# Side-chain swaps in a minibinder against a DUF1934 protein

The target is a DUF1934 domain-containing protein from Eubacteriales.

Target sequence: MKEKRIIKVTGLQKPINEETHEIELVTEGTCYEKNENLYIVYEESEISGMEGTTTTLKLEGEDKVVLSRYGTSASQMVFQESKRVNSFYDTLYGQFKMELITHHLDIQVDQDTKRGHIEIHYDLNITGLMESSNKLKIQLM

Starting binder: GYTFRQIKAILELAKGLGDLELAAEYRAAEILREVLEEIEGEESEEARELRREIREQLRKFEERERERRRSLRGQ

This is the structural model for those sequences.
């Protein structure tokens, strides 16, 4: 059963040797349970530059979050505490290697009400492009 | 300098970066601005098309940046 939720994402991203960037995103999405995993889905807006892309957050138990994008853009980030996860962003003209290290993951989402929050602290390295230290909070309301 | 293929790869990456990859989005925009300077004198059809695409991507990035700043000021 799909239920509508307001998704609020806030956070801080600090590139190495640069000032911190603040994040705030508020959007409407849907939530549902499948095979004991909670799914949170929203469409990217035209202004985001990713029009035609669906973003899905998959909560696996209390210890893993998978963020996937499908559509005109495709990518995946896997958050699992104390794990270094490698992924790639493929284009017709080359690929970018992404490394993600999750230092802290706290999932406080009620499976029945589908409300709560997720807190993630992680490092992101896109080879040849940038490294950042990040703190993210995702609220389901 | 960047090759045209590398520039196209960065453009494709930037189109898939959103608010959750903000630091990477800023870095890609920085590179794309540098690239515009590097290829400003190139007169091929490919270079003209590439400059157009870069300018459009930077316009979208700047629009999102203005919106984020308004939102963070408590608007």
């Amino acid at each position: 059963m799909k239920e509508k939720r307001i998704i609020k994402v806030t956070g801080l991203q600090k590139p190495i040797n640069e000032e911190t960037h603040e994040i705030e995103l508020v959007t409407e999405g849907t939530c549902y349970e499948k095979n004991e995993n909670l799914y949170i889905v929203y469409e990217e807006s035209e202004i985001s530059g990713m029009e035609g892309t669906t973003t899905t957050l998959k909560l696996e138990g209390e210890d893993k979050v998978v963020l996937s994008r499908y559509g005109t853009s495709a990518s995946q980030m896997v958050f699992q505490e104390s794990k270094r996860v490698n992924s790639f962003y493929d284009t017709l003209y080359g690929q970018f290697k992404m490394e993600l290290i999750t230092h802290h993951l706290d999932i406080q989402v009620d499976q029945d009400t589908k409300r709560g929050h997720i807190e993630i602290h992680y490092d992101l390295n896109i080879t040849g492009l940038m490294e950042s230290s990040n703190k993210l909070k995702i609220q389901l309301m | 300098g960047y090759t045209f293929r590398q520039i196209k790869a960065i453009l494709e990456l930037a189109k898939g970066l959103g608010d959750l990859e903000l630091a990477a989005e800023y870095r890609a925009a920085e590179i794309l601005r540098e690239v515009l300077e590097e290829i400003e004198g190139e007169e091929s059809e490919e270079a003209r098309e590439l400059r157009r695409e870069i300018r459009e991507q930077l316009r979208k990035f700047e629009e999102r940046e203005r919106e984020r700043r308004r939102s963070l000021r408590g608007q």

All structures and outcomes here are computed predictions of the interface, untested by experiment.

## 1. E67L

Given E67L, the binder is predicted to bind no differently from the starting design, which remains the baseline. Position 67, in the binder's third helix, rests against target I47 as either glutamate or leucine. Leucine seems a natural partner for isoleucine, but glutamate's methylene groups may already supply enough nonpolar surface.

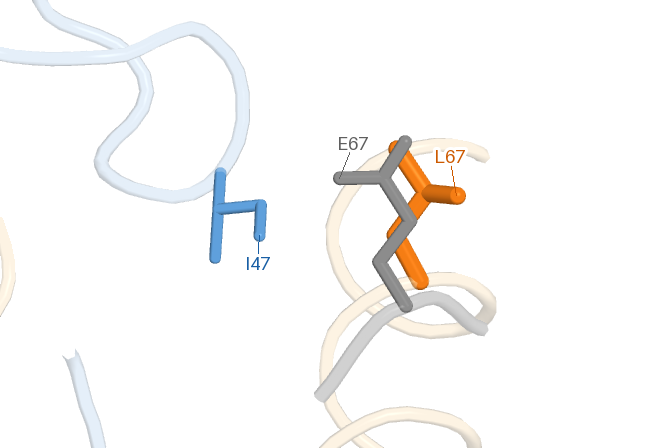
E67L beside target I47, with the old side chain in gray, the new one in orange and the target in blue. Here and below, any dashes link polar atoms that lie close in one sampled model; only those that persist from model to model count as bonds in the text.

## 2. D19P

D19P may make the binder more potent than the baseline, according to the prediction. In the loop between the first two helices, aspartate only grazes target Q13, I23 and L25. Proline meets target V9 and makes a backbone hydrogen bond to Q13. Binder L17 also gains contacts, although the first helix loses some with target Y93 and F96. Proline plausibly stiffens the loop while removing a charge from nonpolar surroundings. This design becomes the baseline.

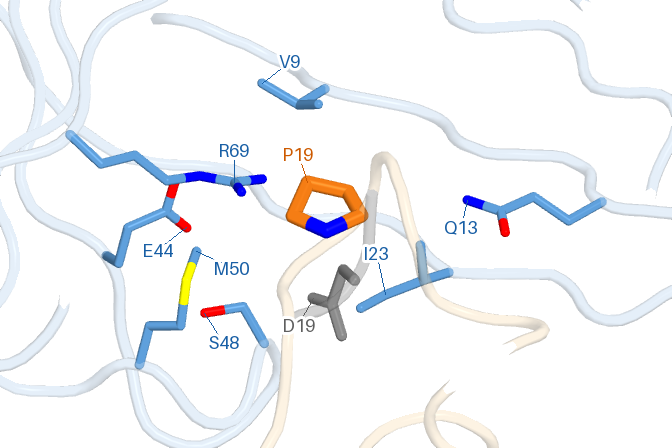
D19P among target V9, Q13, I23, S48 and M50.

## 3. E63R

The predicted effect of E63R on binding is neutral. Neither side chain at this third-helix position touches the target steadily, which probably explains why reversing the charge matters so little. Neighboring binder R64 loses contact with target E46 at no evident cost. The baseline is unchanged.

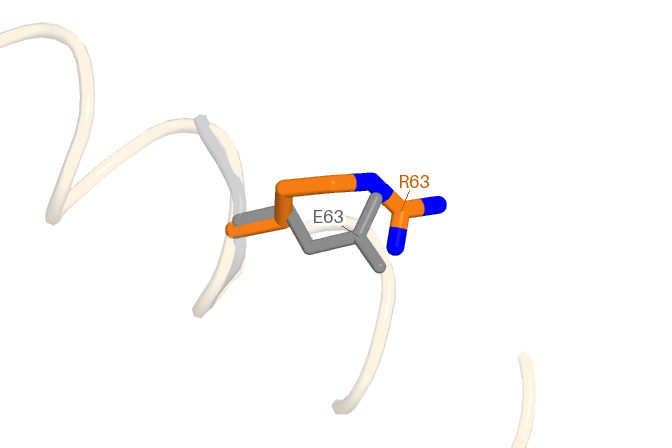
E63R, with no target residue near enough to draw.

## 4. L17I

With L17I in place, the modelled binder appears to match the baseline. Leucine in this loop position lies against target Y89 and hydrogen-bonds to R69 through its backbone, whereas isoleucine merely brushes target S48, G49 and M50. Binder A9 and E12 regain contact with target Y93, perhaps offsetting the loss. Leucine stays.

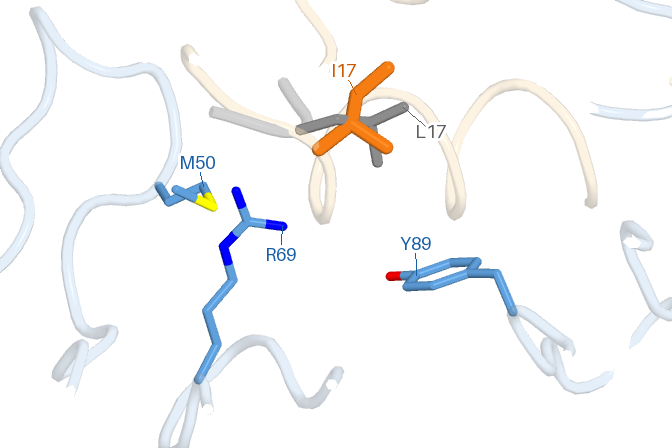
L17I near target M50, R69 and Y89.

## 5. V35S

If V35S is made, the binder is expected to bind better. Position 35, in the second helix, has no steady target contact before or after. Elsewhere, binder K15 gains a backbone hydrogen bond to target S73, while L17 lets go of target R69 and Y89. These contacts do not explain the gain, which may arise indirectly through the binder's fold. The new baseline is D19P+V35S.

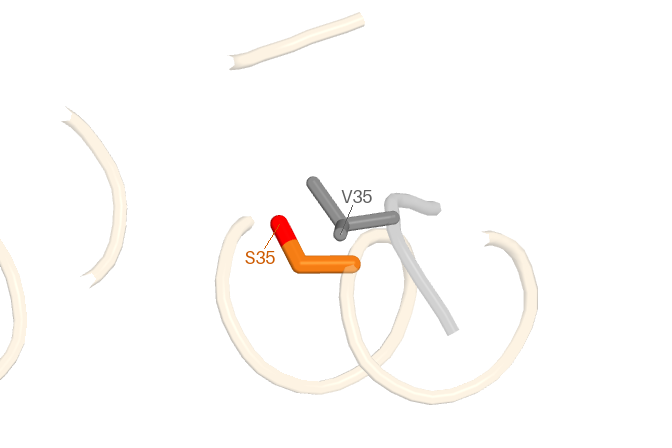
V35S, with no target residue within drawing range.

## 6. L17N

Given L17N, the binder is predicted to bind worse. Leucine now only skims target S48 and M50, while asparagine hydrogen-bonds to target Y89 and, through its backbone, to R69. However, binder K15 loses its bond to target S73, and R64 leaves target I47. Since isoleucine was tolerated, the loop may need hydrophobic bulk here more than extra hydrogen bonds. The swap is dropped.

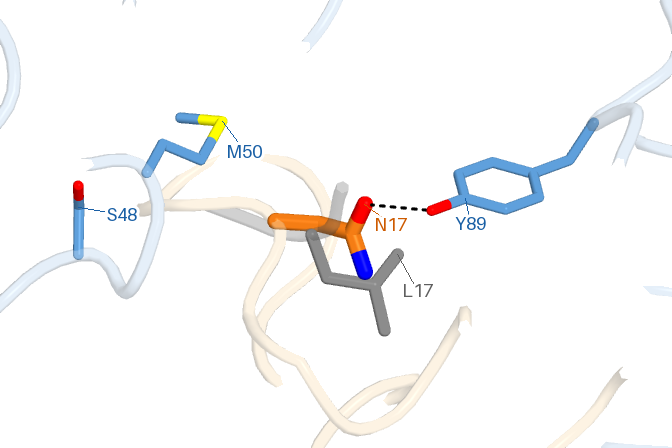
L17N near target S48, M50 and Y89.

## 7. L22N

L22N may render the binder less potent in the prediction. At the start of the second helix, leucine nestles against target Q13, H21 and I23. Asparagine keeps the backbone hydrogen bond to Q13 but packs only against I23. A smaller, polar side chain probably covers this patch of target strand less well, so leucine is retained.

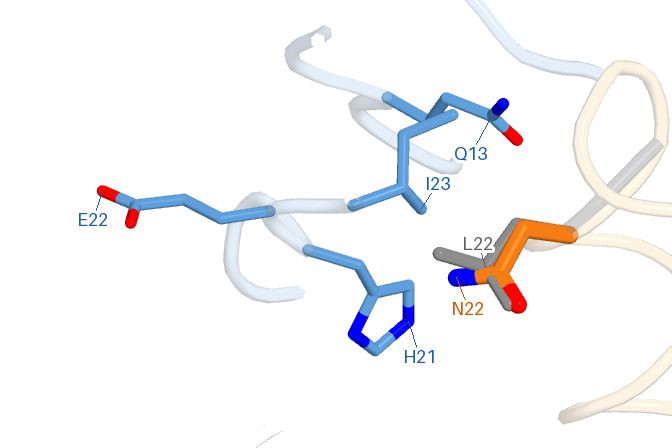
L22N against target Q13, H21, E22 and I23.

## 8. R5E+G18A+A23L

The computed effect of R5E+G18A+A23L on binding is strongly negative. In the baseline, first-helix R5 hydrogen-bonds to the backbone of target L92 and Y93, and loop G18 lies lightly by target S48, M50 and R69. Second-helix A23 sits against target P15, its backbone bonded to Q13.

The variant cannot be placed reliably on the target, so its contacts are unknown. Losing arginine's hydrogen-bond donors or crowding either small position could be responsible, but no single swap can be blamed. All are discarded.

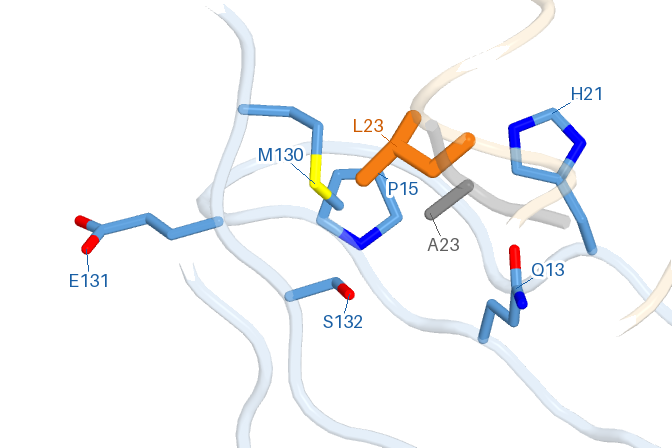
A23L, one of this design's swaps, near target Q13, P15, H21 and M130.

## 9. G18Y

With G18Y in place, the binder appears to fall far short of the baseline in predicted binding. Despite its size, tyrosine makes only glancing contact with target L25, M50 and R69. Binder K15 loses its bond to target S73, and R68 leaves target I23. Glycine may allow a loop shape, or a close approach, that a large ring hinders. Glycine stays.

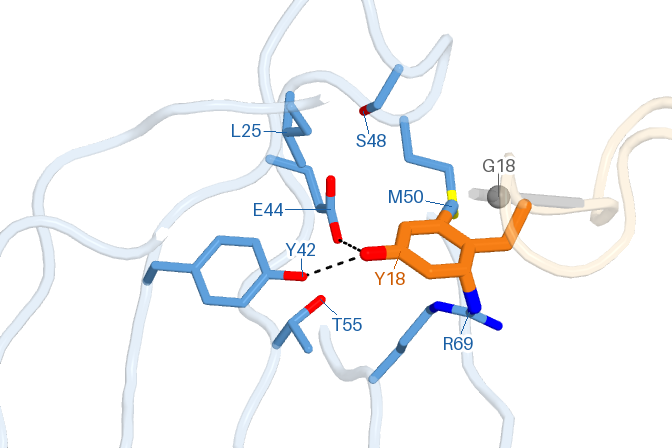
G18Y amid target L25, Y42, S48, M50 and R69.

## 10. L17A

If L17A is made, the binder is expected to bind worse. Alanine gains a backbone hydrogen bond to target R69 in place of leucine's faint contacts with S48 and M50. Like asparagine, it makes that bond and still fares poorly. Together with isoleucine's tolerance, this suggests that a large aliphatic side chain helps support the loop. The baseline stands.

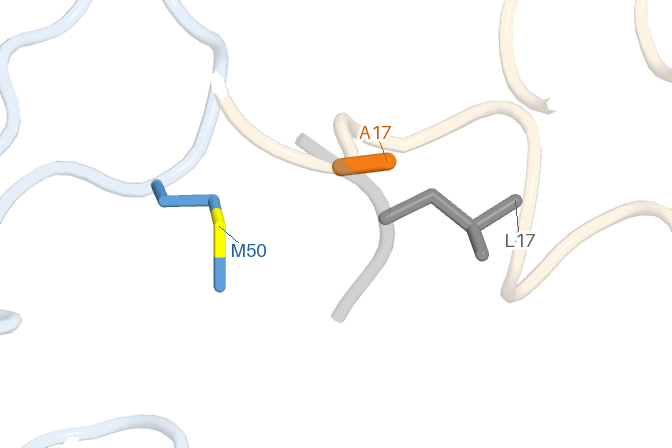
L17A beside target M50.

## 11. K8L

Given K8L, the binder is predicted to bind about as well as before. Both residues lie against target Y93 from the first helix. Lysine's long hydrocarbon stem and leucine can probably cover the ring similarly, so the positive charge seems dispensable. With nothing gained, lysine is kept.

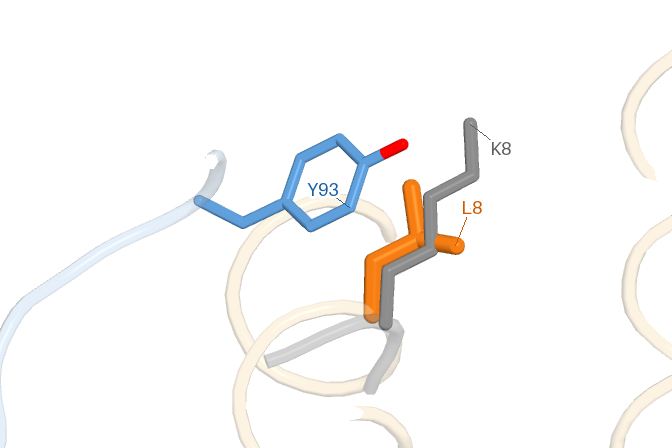
K8L beside target Y93.

## 12. L20K

L20K may leave the binder far less potent, going by the prediction. This loop leucine reaches into a hydrophobic pocket formed by target L67, M77, F79 and L136, with its backbone bonded to Y122. Lysine keeps most of that and adds hydrogen bonds to target Y42 and Q13, but loses F79. The new bonds probably cannot repay the cost of burying a charge, and the swap is rejected.

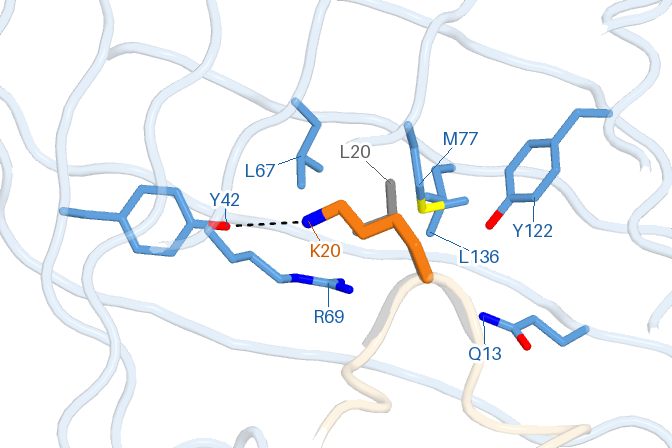
L20K among target Y42, L67, M77, Y122 and L136.

## 13. L13F+Y26K+R27K

The predicted effect of L13F+Y26K+R27K on binding is negative. In the first helix, phenylalanine keeps leucine's contacts with target Y89 and F96 and adds M98, I126 and L129. In the second, K26 still meets target H21, but K27 lacks arginine's hydrogen bond to the backbone of target L129.

Binder L20 also loses target L67 and Y122. The bigger ring may displace the loop, or the lysines may be poorer partners; this design cannot separate the two. None of the swaps is kept.

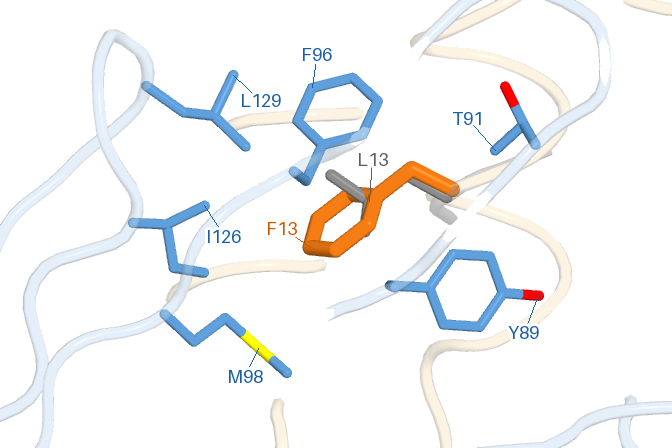
L13F, one of this design's swaps, among target Y89, F96, M98, I126 and L129.

## 14. L20P

With L20P in place, the modelled binder appears to underperform the baseline by a wide margin. Leucine's pocket contacts and its bond to target Y122 vanish, leaving proline just brushing target R69. Proline has little reach, has no backbone NH and restricts the loop's shape. Read alongside lysine, it suggests that the pocket needs a side chain both extended and nonpolar. Leucine remains.

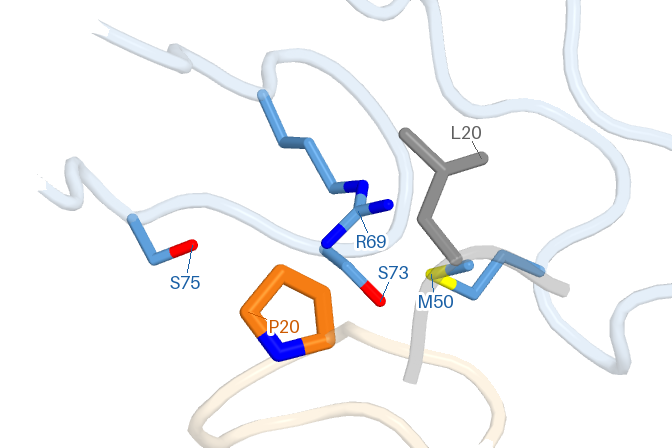
L20P near target M50, R69, S73 and S75, with the baseline binder overlaid on the new pose.

## 15. R5E+L22F+R64Q

If R5E+L22F+R64Q is made, the binder is expected to bind worse. Glutamate at position 5 gives up arginine's hydrogen bonds to the backbone of target L92 and Y93, and scarcely reaches Y93. F22 keeps its backbone bond to target Q13 but no longer packs against that residue. In the third helix, Q64 retains target I47 and G49 but loses the acidic E46, a natural partner for arginine. Any of these losses could contribute, and the baseline holds.

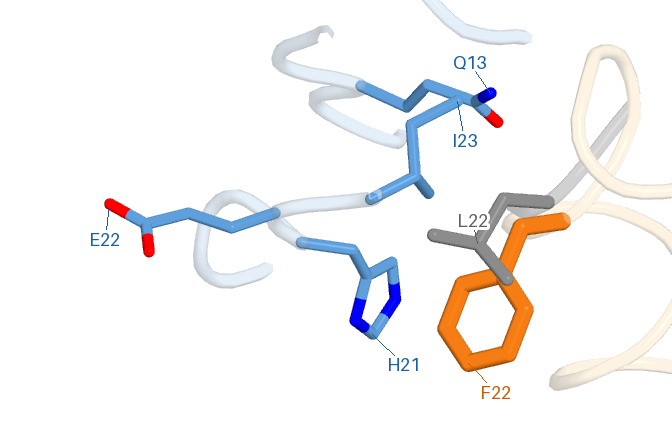
L22F, one of this design's swaps, against target Q13, H21, E22 and I23.

## 16. G16I+E67L+S71A

Given G16I+E67L+S71A, the binder is predicted to bind better. At the end of the first helix, isoleucine packs against target Y89, which glycine hardly reached. In the third helix, L67 touches target E46 as well as I47, and A71 grazes target E24 and I47. Binder E21 gains a hydrogen bond and packing with target Y89, and L20 gains a backbone bond to target Q13.

E67L alone was neutral on an earlier baseline, so better coverage of Y89 is an attractive explanation, though G16I is never tested alone. All three swaps join the baseline.

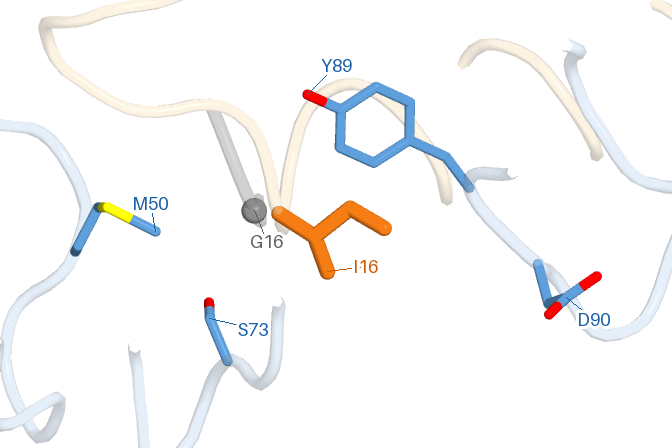
G16I, one of this design's swaps, near target M50, S73, Y89 and D90.

## 17. Y26R

Y26R may make the binder less potent than the new baseline, as modelled. Arginine keeps this second-helix position against target H21 and adds a hydrogen bond to it. However, binder L20 loses target L67 and F79, and P19 loses target L25. Tyrosine's ring may hold the helix in a way that seats the loop more deeply. Tyrosine stays.

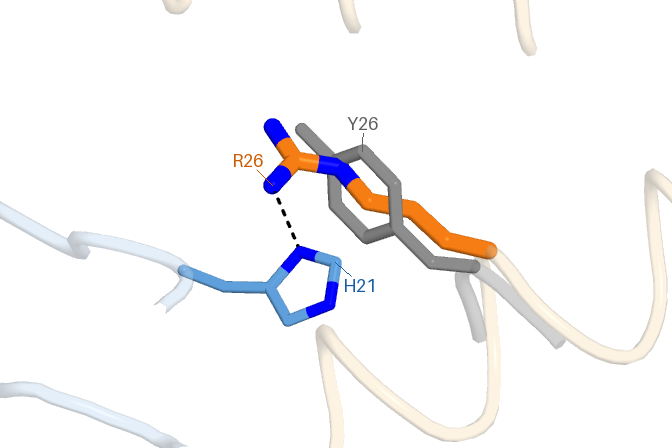
Y26R beside target H21.

## 18. K8D

The computed effect of K8D on binding is negative. Aspartate still touches target Y93, so the contacts alone do not account for the drop. Lysine and leucine, which did equally well, both offer more hydrocarbon surface and favor helices more than short, acidic aspartate does. Either property could matter. The swap is not kept.

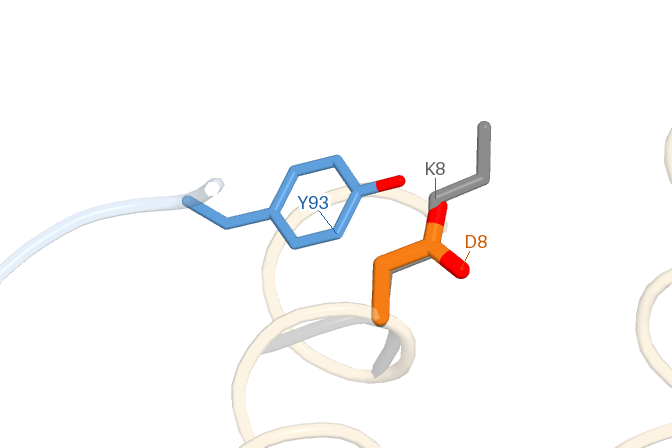
K8D beside target Y93.

## 19. E21D

With E21D in place, the binder appears to trail the baseline badly in predicted binding. This loop glutamate forms a salt bridge with target R69, hydrogen-bonds to Y89 and packs against Y89 and L124. Aspartate, one methylene shorter, keeps only the salt bridge, and neighboring binder L20 loses target F79. Reach evidently matters as well as charge, so glutamate is retained.

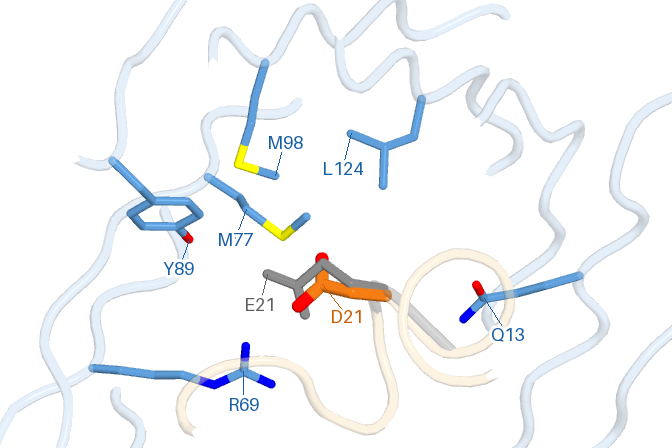
E21D among target Q13, R69, M77, Y89 and L124.

## The best design and what the target wants

The best design is number 16, carrying G16I+D19P+V35S+E67L+S71A. Its interface is confidently modelled, and it is predicted to bind far better than the starting binder.

Final binder: GYTFRQIKAILELAKILGPLELAAEYRAAEILRESLEEIEGEESEEARELRREIREQLRKFEERERLRRRALRGQ

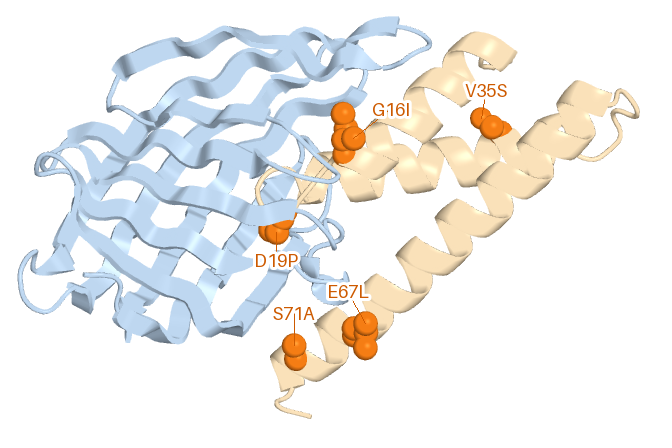
The final complex, with the target in pale blue, the binder in pale orange and side chains that differ from the start as orange spheres.

The predictions favor a binder anchored by the loop between its first two helices. Position 20 wants leucine in the pocket of target L67, M77, F79 and L136, and position 21 wants glutamate, long enough to engage both target R69 and Y89. Around them, the favored residues are a large aliphatic at 17, glycine at 18 and proline at 19. Backbone hydrogen bonds to target Q13 help hold this stretch.

The helices extend the interface. The first covers target Y89, Y93 and F96, with lysine or leucine acceptable at 8 and isoleucine at 16 as part of a favorable combination. The second does best with leucine at 22 and tyrosine at 26, near target H21. The third lies by target E46 and I47 and tolerates swaps at 63 and 67. Serine at 35 helps without touching the target. Binder R5, L13, A23, R27 and R64 are sensible to keep, though they were changed only in groups.

The predictions disfavor lysine or proline at 20, a shorter acid at 21, a bulky ring at 18, small or polar residues at 17, asparagine at 22, arginine at 26 and aspartate at 8. On this target, an added hydrogen bond seldom appears to make up for lost hydrophobic fit.